# Reading the interface between a minibinder and YoeB

YoeB is a putative mRNA interferase, from a family of RNA-cleaving bacterial toxins. The site considered here is a patch of β-sheet bordered by loops and helical segments, where hydrophobic side chains lie among acidic ones.

Target sequence: MIYRIEFSKDAQKVIKKWKKSNLPLFKKLEKLIPELSEHPRTGKGHPEPLKGGNDITYSRHITAQDRIIYDILDEEILVSIIELEGHYNDK

Starting binder, 91 residues: SVSEANLAEVLRQLRRAVALFRQYRRARNPPDAEKRRVVYQPYKRFYRLAKQYERQVRTGQASEETLRKAEAAYREFLVIITAALEEQARQ

In silico complex, binder last:
């Protein structure tokens, strides 16, 4: 099953910043996109359900310091990327 | 037919629900996972009931009970999503 990927406004802003000023991090994110689309609950980056997300909200590591927070909407076959967290986003 | 007319209305409601929930998910400064879950539960319930009714109509087995449940779930979702979007707009 192939999930579609959507990005929140905040995540889009972070992606634009990474493309401009941290291309290696952006490239690591790109490698995770097929994982999210093909198996949103398993695979690279230690996907874990977040407390309070009730098996809907997950996180994965992009690097040791950076994480992706996303919702899995099985009814629509959709992964909604909510937030890109990390040390580099402090500003 | 009556069943086809009812299905058309349910599918219009589903498209609106999808659009409203997408608006909520994509917002800047999204609410935390627990708050998103509160909105997601009635959305998921309506989505499933609408798709169930669609299957019933397409197989000639439309159920008044499923229709009633879908319409009630839609009304519940509208109350919750409207409040959530209003709260989000104030932030």
């Amino acid at each position: 099953m192939i999930y579609r990927i959507e990005f929140s406004k905040d995540a889009q802003k972070v992606i634009k910043k990474w493309k401009k000023s941290n291309l290696p991090l952006f490239k690591k994110l790109e490698k995770l996109i097929p994982e999210l689309s093909e198996h949103p609950r398993t695979g690279k980056g230690h996907p874990e359900p977040l407390k309070g997300g009730n098996d809907i909200t997950y996180s994965r590591h992009i690097t040791a310091q950076d994480r992706i927070i996303y919702d899995i909407l099985d009814e629509e076959i959709l992964v909604s990327i909510i937030e890109l967290e990390g040390h580099y986003n402090d500003k | 037919s009556v069943s086809e007319a009812n299905l058309a209305e349910v599918l219009r409601q589903l498209r609106r629900a999808v659009a409203l929930f997408r608006q909520y998910r994509r917002a800047r400064n999204p609410p935390d996972a627990e708050k998103r879950r509160v909105v997601y539960q009635p959305y998921k319930r309506f989505y499933r009931l609408a798709k169930q009714y669609e299957r019933q109509v397409r197989t000639g087995q439309a159920s008044e009970e499923t229709l009633r449940k879908a319409e009630a779930a839609y009304r519940e979702f509208l109350v919750i999503i409207t409040a959530a979007l209003e709260e989000q707009a104030r932030q």

The binder presents its first two helices and the loop between them. Helix 1 lies near the target's Glu6 and Lys9, and the loop reaches Ile82. Helix 2 runs past the target's Asn54, Ile56, Asp71 and Leu73 toward Glu75 and Glu76.

All structures and outcomes here come from computation, and none from experiment. Each design is made from the baseline, the best sequence so far, and compared with it.

## The helices over the sheet and its acidic edge

What happens when helix 2 takes R36H/Y47N? The pair is expected to reduce affinity sharply. In the baseline, the binder's Arg36 forms a salt bridge with the target's Asp71 and rests against Ile82, while its Tyr47 lies along Glu75 and Glu76. Both replacements are shorter and may not reach those partners. However, the variant cannot be placed reliably on the target, and this design does not separate the substitutions.

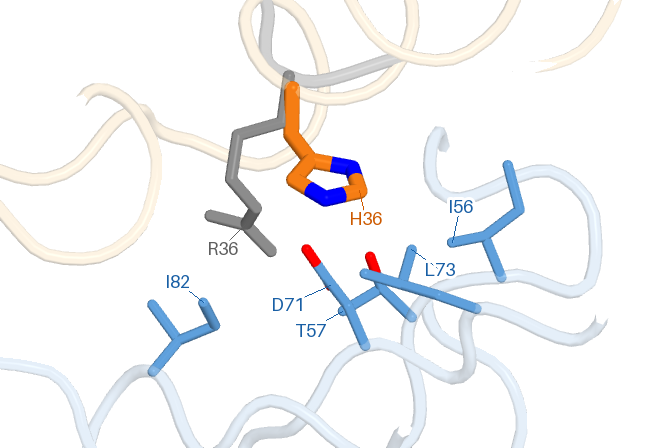
R36H is laid onto the baseline's pose near target Asp71 and Ile82, with the old side chain gray, the new one orange and target residues blue. The close-ups each come from a single predicted structure, whose polar contacts are dashed; only those that persist from model to model count as bonds in the text.

How does F21H, in helix 1, fare? It comes out behind in the prediction. The binder's Phe21 leans on the target's Leu73, a pairing of nonpolar surfaces. Histidine is smaller and more polar, so it may cover the leucine less well in this baseline, though no dependable model of the complex is available to check that.

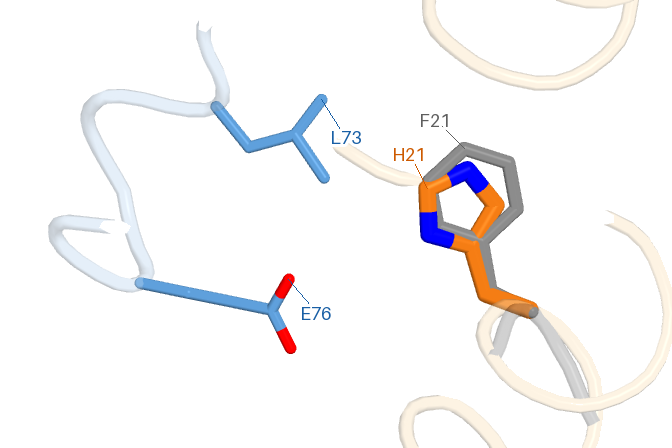
F21H is superimposed on the baseline's pose beside target Leu73 and Glu76.

What if position 36 changes alone, with R36Y? The result is a predicted loss, and the binding arrangement becomes uncertain. Tyrosine offers bulk and a hydroxyl, but no positive charge for the target's Asp71. Since histidine is also mostly uncharged, both designs at this position fit the inference that arginine's salt bridge matters.

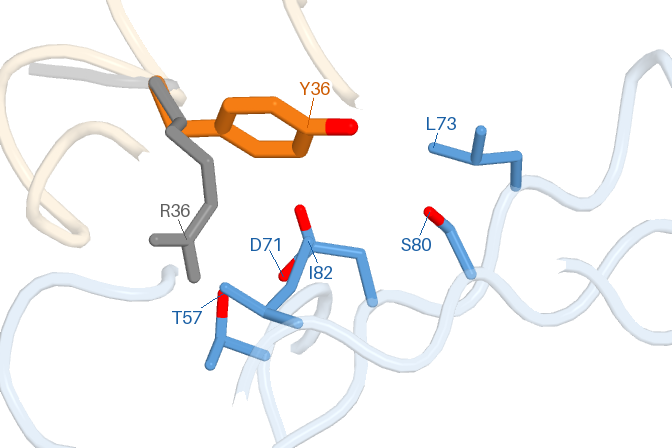
R36Y is overlaid on the baseline's pose among target Thr57, Asp71 and Ile82.

Farther along helix 2, what does Y43L do? It is predicted to destabilize the complex severely. The binder's Tyr43 lies against the target's Glu76 and hydrogen-bonds to it. No trustworthy structure emerges for the variant, but a leucine side chain cannot make that bond. Either the hydroxyl or the broad ring could be what is missed.

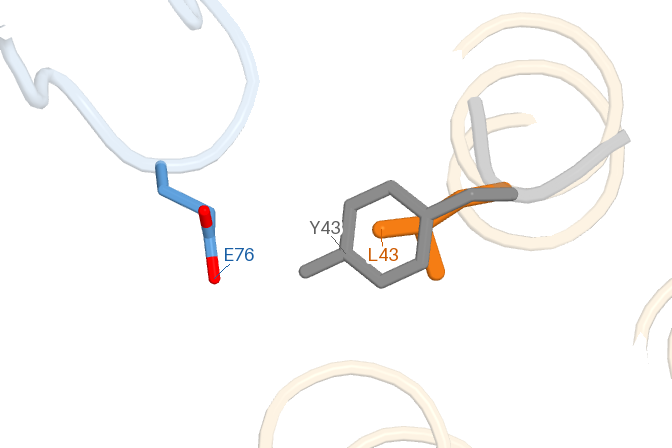
Y43L is placed on the baseline's pose next to target Glu76.

## The end of helix 1

Suppose neighboring arginines change together, as R25F/R26L: what follows? A large predicted loss follows, with no settled placement on the target. The binder's Arg25 normally forms salt bridges with the target's Glu6 and Glu76, hydrogen-bonds to Ser80 and touches Leu73. Its Arg26 contributes only a backbone hydrogen bond to Lys9. Phenylalanine cannot reproduce that polar network, making position 25 the likelier cause, although it is not tested alone.

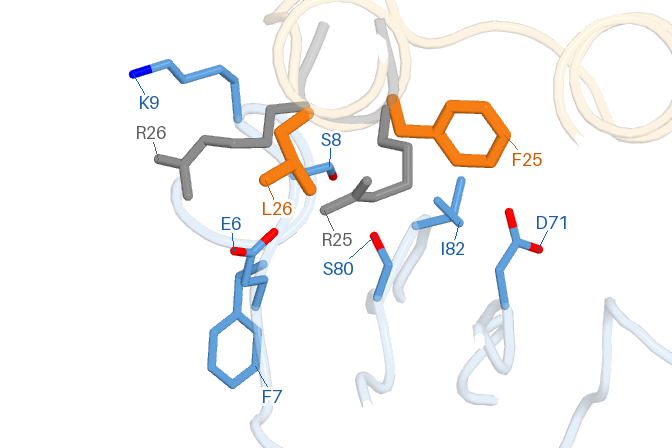
R25F/R26L is laid onto the baseline's pose near target Glu6, Lys9 and Ser80.

And R26M by itself? It is expected to enhance affinity greatly, and it becomes the baseline. The binder's Met26 keeps the backbone bond to the target's Lys9 and also settles against Glu6, Phe7, Ser8 and Ser80, while the binder's Arg22 loses its packing against Glu6. A flexible, uncharged side chain probably lies more easily along this strand than an arginine whose charge has no partner.

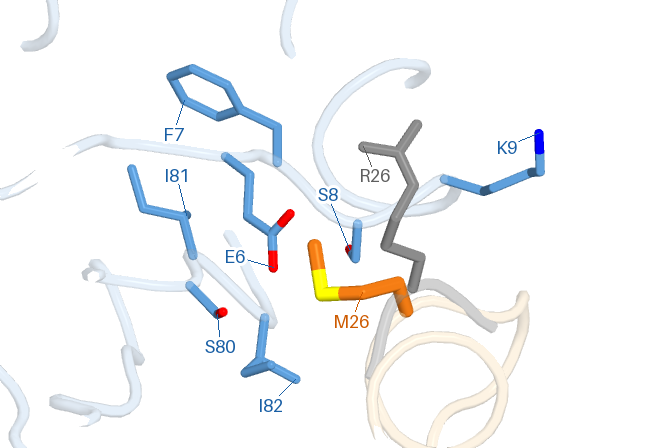
R26M is shown with target Glu6, Phe7, Ser8, Lys9 and Ser80.

## The connecting loop and the rim of the site

Where does A27S/R37K leave the binder? It falls far behind in the prediction. Binder position 27, in the loop, has no lasting contact before or after. In helix 2, Arg37 touches the target's Asn54, and Lys37 keeps that contact while adding packing and a hydrogen bond to the backbone of Gly53. These contacts do not explain the loss.

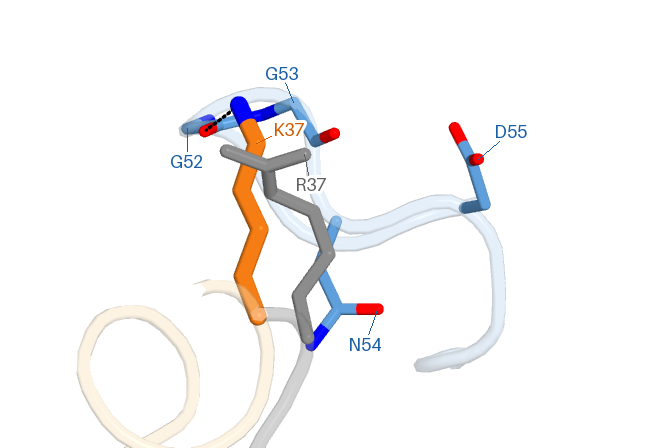
R37K is shown beside target Gly53 and Asn54.

What should we expect from E34S/K44R, both in helix 2? This pair is predicted to destabilize the complex. The binder's Lys44 touches the target's Glu75 and forms a salt bridge with Asp55, whereas Arg44 directs its salt bridge to Glu75. The exchange of partners may be costly. Alternatively, serine may weaken the helix at position 34, where neither residue holds on to the target.

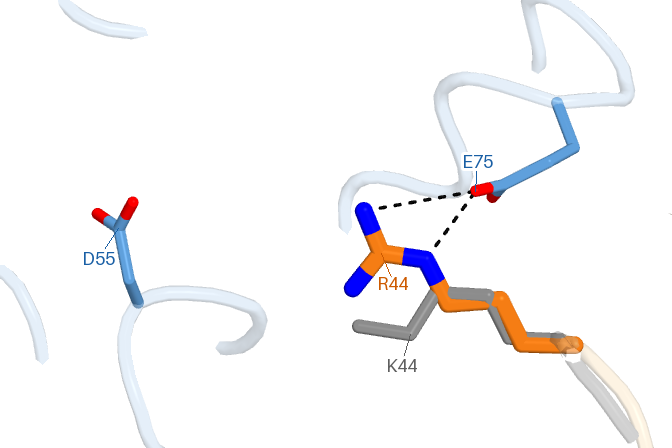
K44R is shown with target Asp55 and Glu75.

Does P30L/Y47L shift the balance? Predicted affinity stays about level, and the baseline stands. In the binder's loop, Leu30 meets the target's Ile82 as proline does, while Leu47 in helix 2 keeps Glu75 but releases Glu76. Elsewhere, the binder's Arg25 trades Leu73 and Ser80 for Glu76 and Leu78, its Tyr40 gains a hydrogen bond to Asp71, and its Met26 leaves Glu6. These changes may roughly cancel.

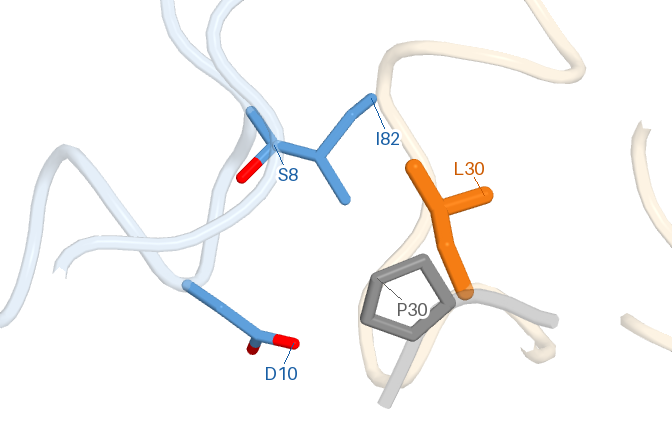
P30L is shown near target Ser8, Asp10 and Ile82.

What comes of D32S/R37A, in the loop and helix 2? It brings a predicted gain, and both substitutions are carried forward. Binder position 32 has no persistent contact either way. Ala37 sits against the target's Gly53, where Arg37 reached Asn54, and the binder's Tyr40 loses a hydrogen bond to Glu75. A small, helix-favoring residue may suit the space beside this glycine-rich target loop, but Ser32 could share the credit.

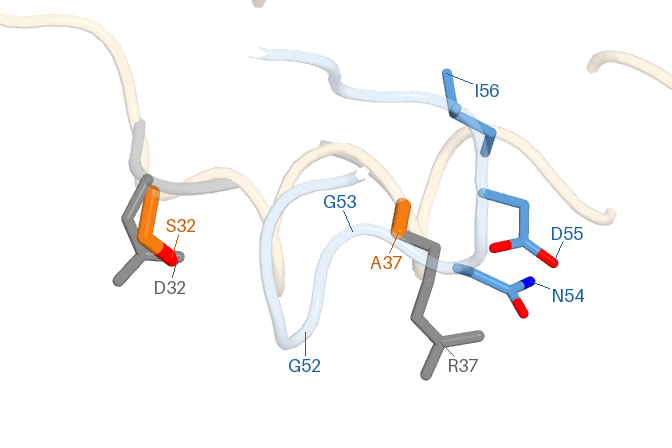
D32S/R37A is shown with target Gly53, Asn54 and Ile56.

How do familiar substitutions behave when combined as F21H/P30L? They come out ahead in the prediction and join the baseline. The binder's His21 only grazes the target's Leu73, and Leu30 maintains the contact with Ile82. Its Arg25 gains a salt bridge to Glu76 while losing the bond to Ser80, Tyr40 regains its bond to Glu75, and Met26 withdraws from Phe7 and Ser8.

Recall that F21H alone gives a predicted loss in the starting design, and that P30L with Y47L changes little. Leucine may cover Ile82 better or let the loop adjust, but neither substitution is isolated here. Their effects appear to depend on the surrounding sequence.

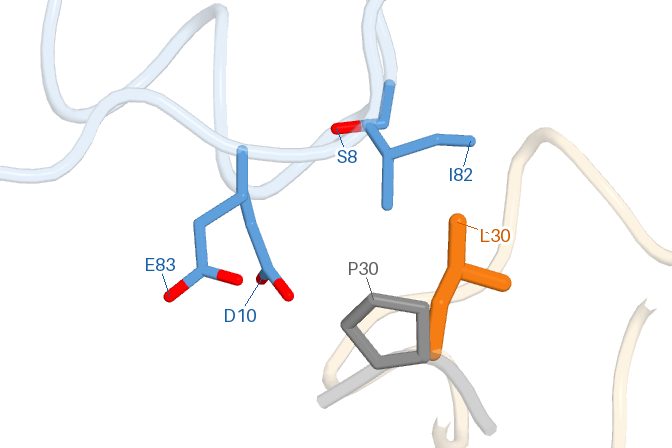
P30L is shown among target Ser8, Asp10, Ile82 and Glu83.

## Helix 2 around the target's Ile56

What is the effect of Y40L? It is expected to reduce affinity. The binder's Leu40 still covers the target's Ile56 and Leu73, but lacks tyrosine's hydrogen bond to Glu75. Its Arg25 also loses Leu73 and Glu76, although Lys44 gains contact with Ile56 and a salt bridge to Glu75. Tyrosine seems suited to a spot where hydrophobic surface meets acidic groups.

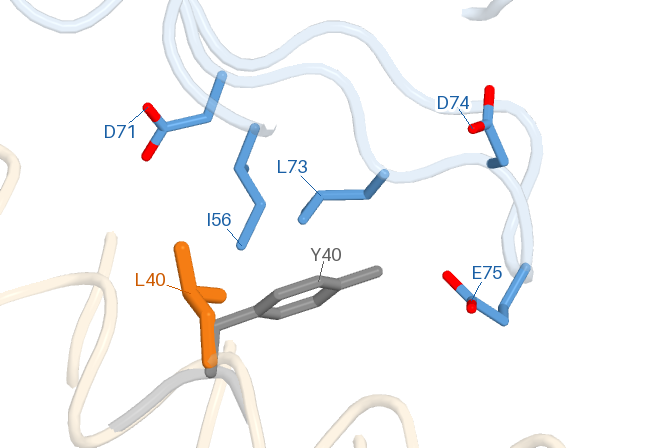
Y40L is shown with target Ile56, Leu73 and Glu75.

What if one side chain shrinks and another grows, in M26V/A37M? The prediction puts this design behind. The binder's Val26 retains contact with the target's Glu6, and both it and Ala27 make backbone bonds to Lys9. Met37 presses against Gly53, Asn54 and Ile56, which alanine only brushes, and the binder's Tyr40 turns from Glu75 to Asp71. Added contacts need not help: methionine may crowd the target loop, or β-branched valine may sit poorly in helix 1.

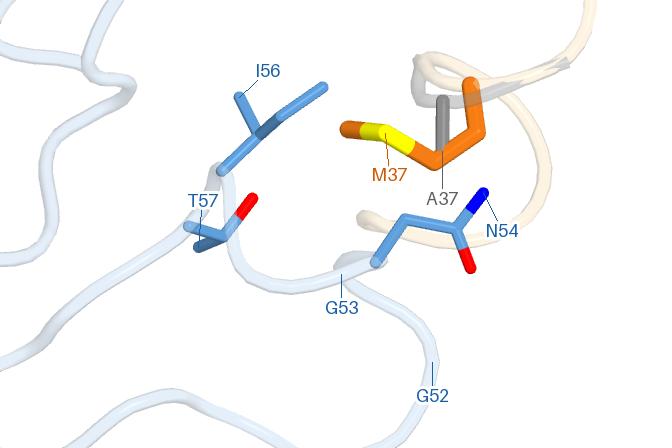
A37M is shown beside target Gly53, Asn54 and Ile56.

Does introducing a negative charge with Q41E matter? The prediction is essentially unchanged, so glutamine stays. The binder's Gln41 skims the target's Asn54 and Ile56, whereas Glu41 hydrogen-bonds to Asn54. At the edge of an interface, such a bond may do little more than replace one with water.

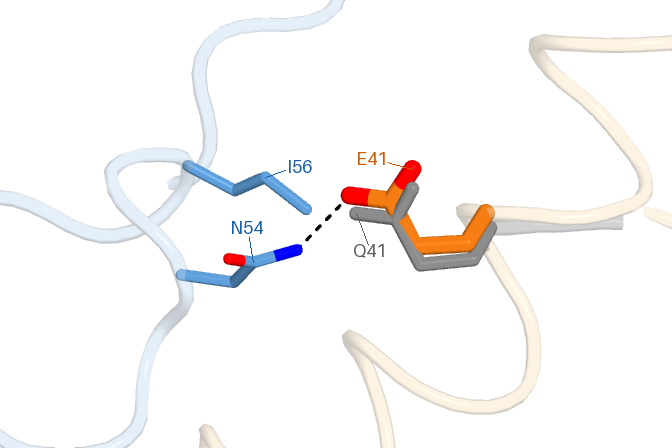
Q41E is shown with target Asn54 and Ile56.

## Helix 2 beside the target's Glu75 and Glu76

What does K44R do on its own? It leaves expected affinity about the same and is not kept. Either binder side chain rests against the target's Glu75. This casts suspicion on E34S in the earlier pair, but does not settle the matter, because Lys44 in that baseline also has a salt bridge with Asp55 to lose.

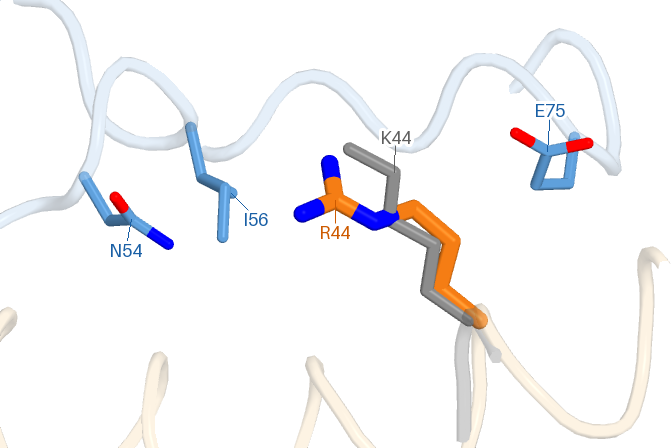
K44R is shown near target Asn54, Ile56 and Glu75.

What happens when Y47F removes a hydroxyl? There is no clear predicted gain or loss, and tyrosine remains. The binder's Phe47 lies along the target's Glu75 and Glu76 just as Tyr47 does, suggesting that the hydroxyl contributes little.

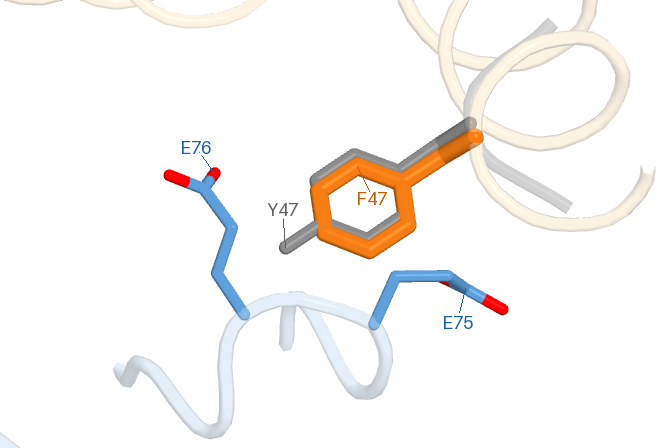
Y47F is shown against target Glu75 and Glu76.

And a smaller, more polar ring, with Y47H? It comes out about even in the prediction, leaving the baseline in place. The binder's His47 keeps contact with the target's Glu75 but not Glu76. Together with the phenylalanine and leucine designs, this suggests that modest packing is enough here.

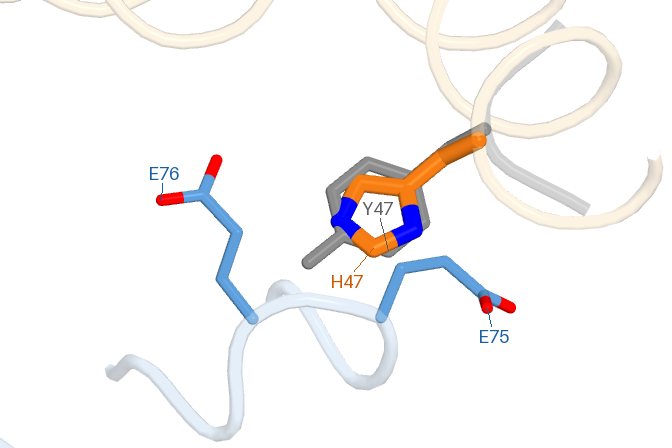
Y47H is shown beside target Glu75 and Glu76.

## The interface as a whole

The best design of the series carries F21H/R26M/P30L/D32S/R37A. It comes out far ahead of the start in the prediction, and its interface is modelled with confidence.

Final sequence: SVSEANLAEVLRQLRRAVALHRQYRMARNLPSAEKRAVVYQPYKRFYRLAKQYERQVRTGQASEETLRKAEAAYREFLVIITAALEEQARQ

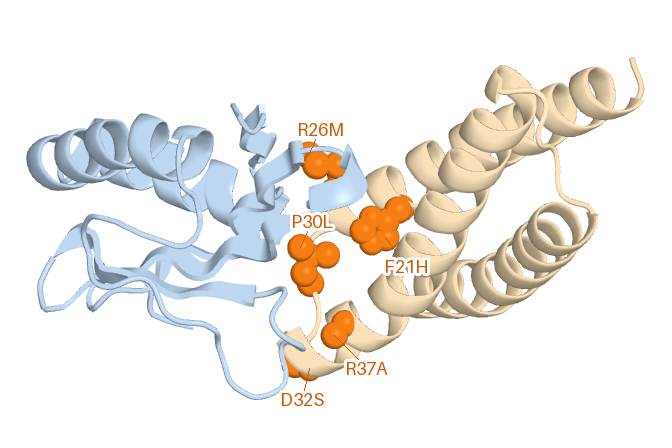
The final complex is shown with the target pale blue, the binder pale orange and the side chains that differ from the start as orange spheres.

What, then, does YoeB want from a binder? The predictions favor arginine at binder positions 25 and 36, where long, charged side chains pair with the target's Glu6, Glu76 and Asp71 while lying across hydrophobic surface. They favor tyrosine over leucine at 40 and 43, where it combines packing with hydrogen bonds to Glu75 and Glu76. Methionine at 26, beside the target's Glu6, gives the only predicted gain traced to a single substitution.

With less certainty, because they arrive in pairs, the predictions favor a small residue at binder position 37 and leucine at 30 alongside histidine at 21. Positions 41, 44 and 47 allow some variety. The binder's Arg22 and Arg48 form further modelled salt bridges, though their importance is untested.

The changes to avoid are those that strip the charge from 25 or 36, replace the tyrosine at 40 or 43 with a plain aliphatic side chain, or, probably, put a long side chain at 37 against the target's glycine-rich loop.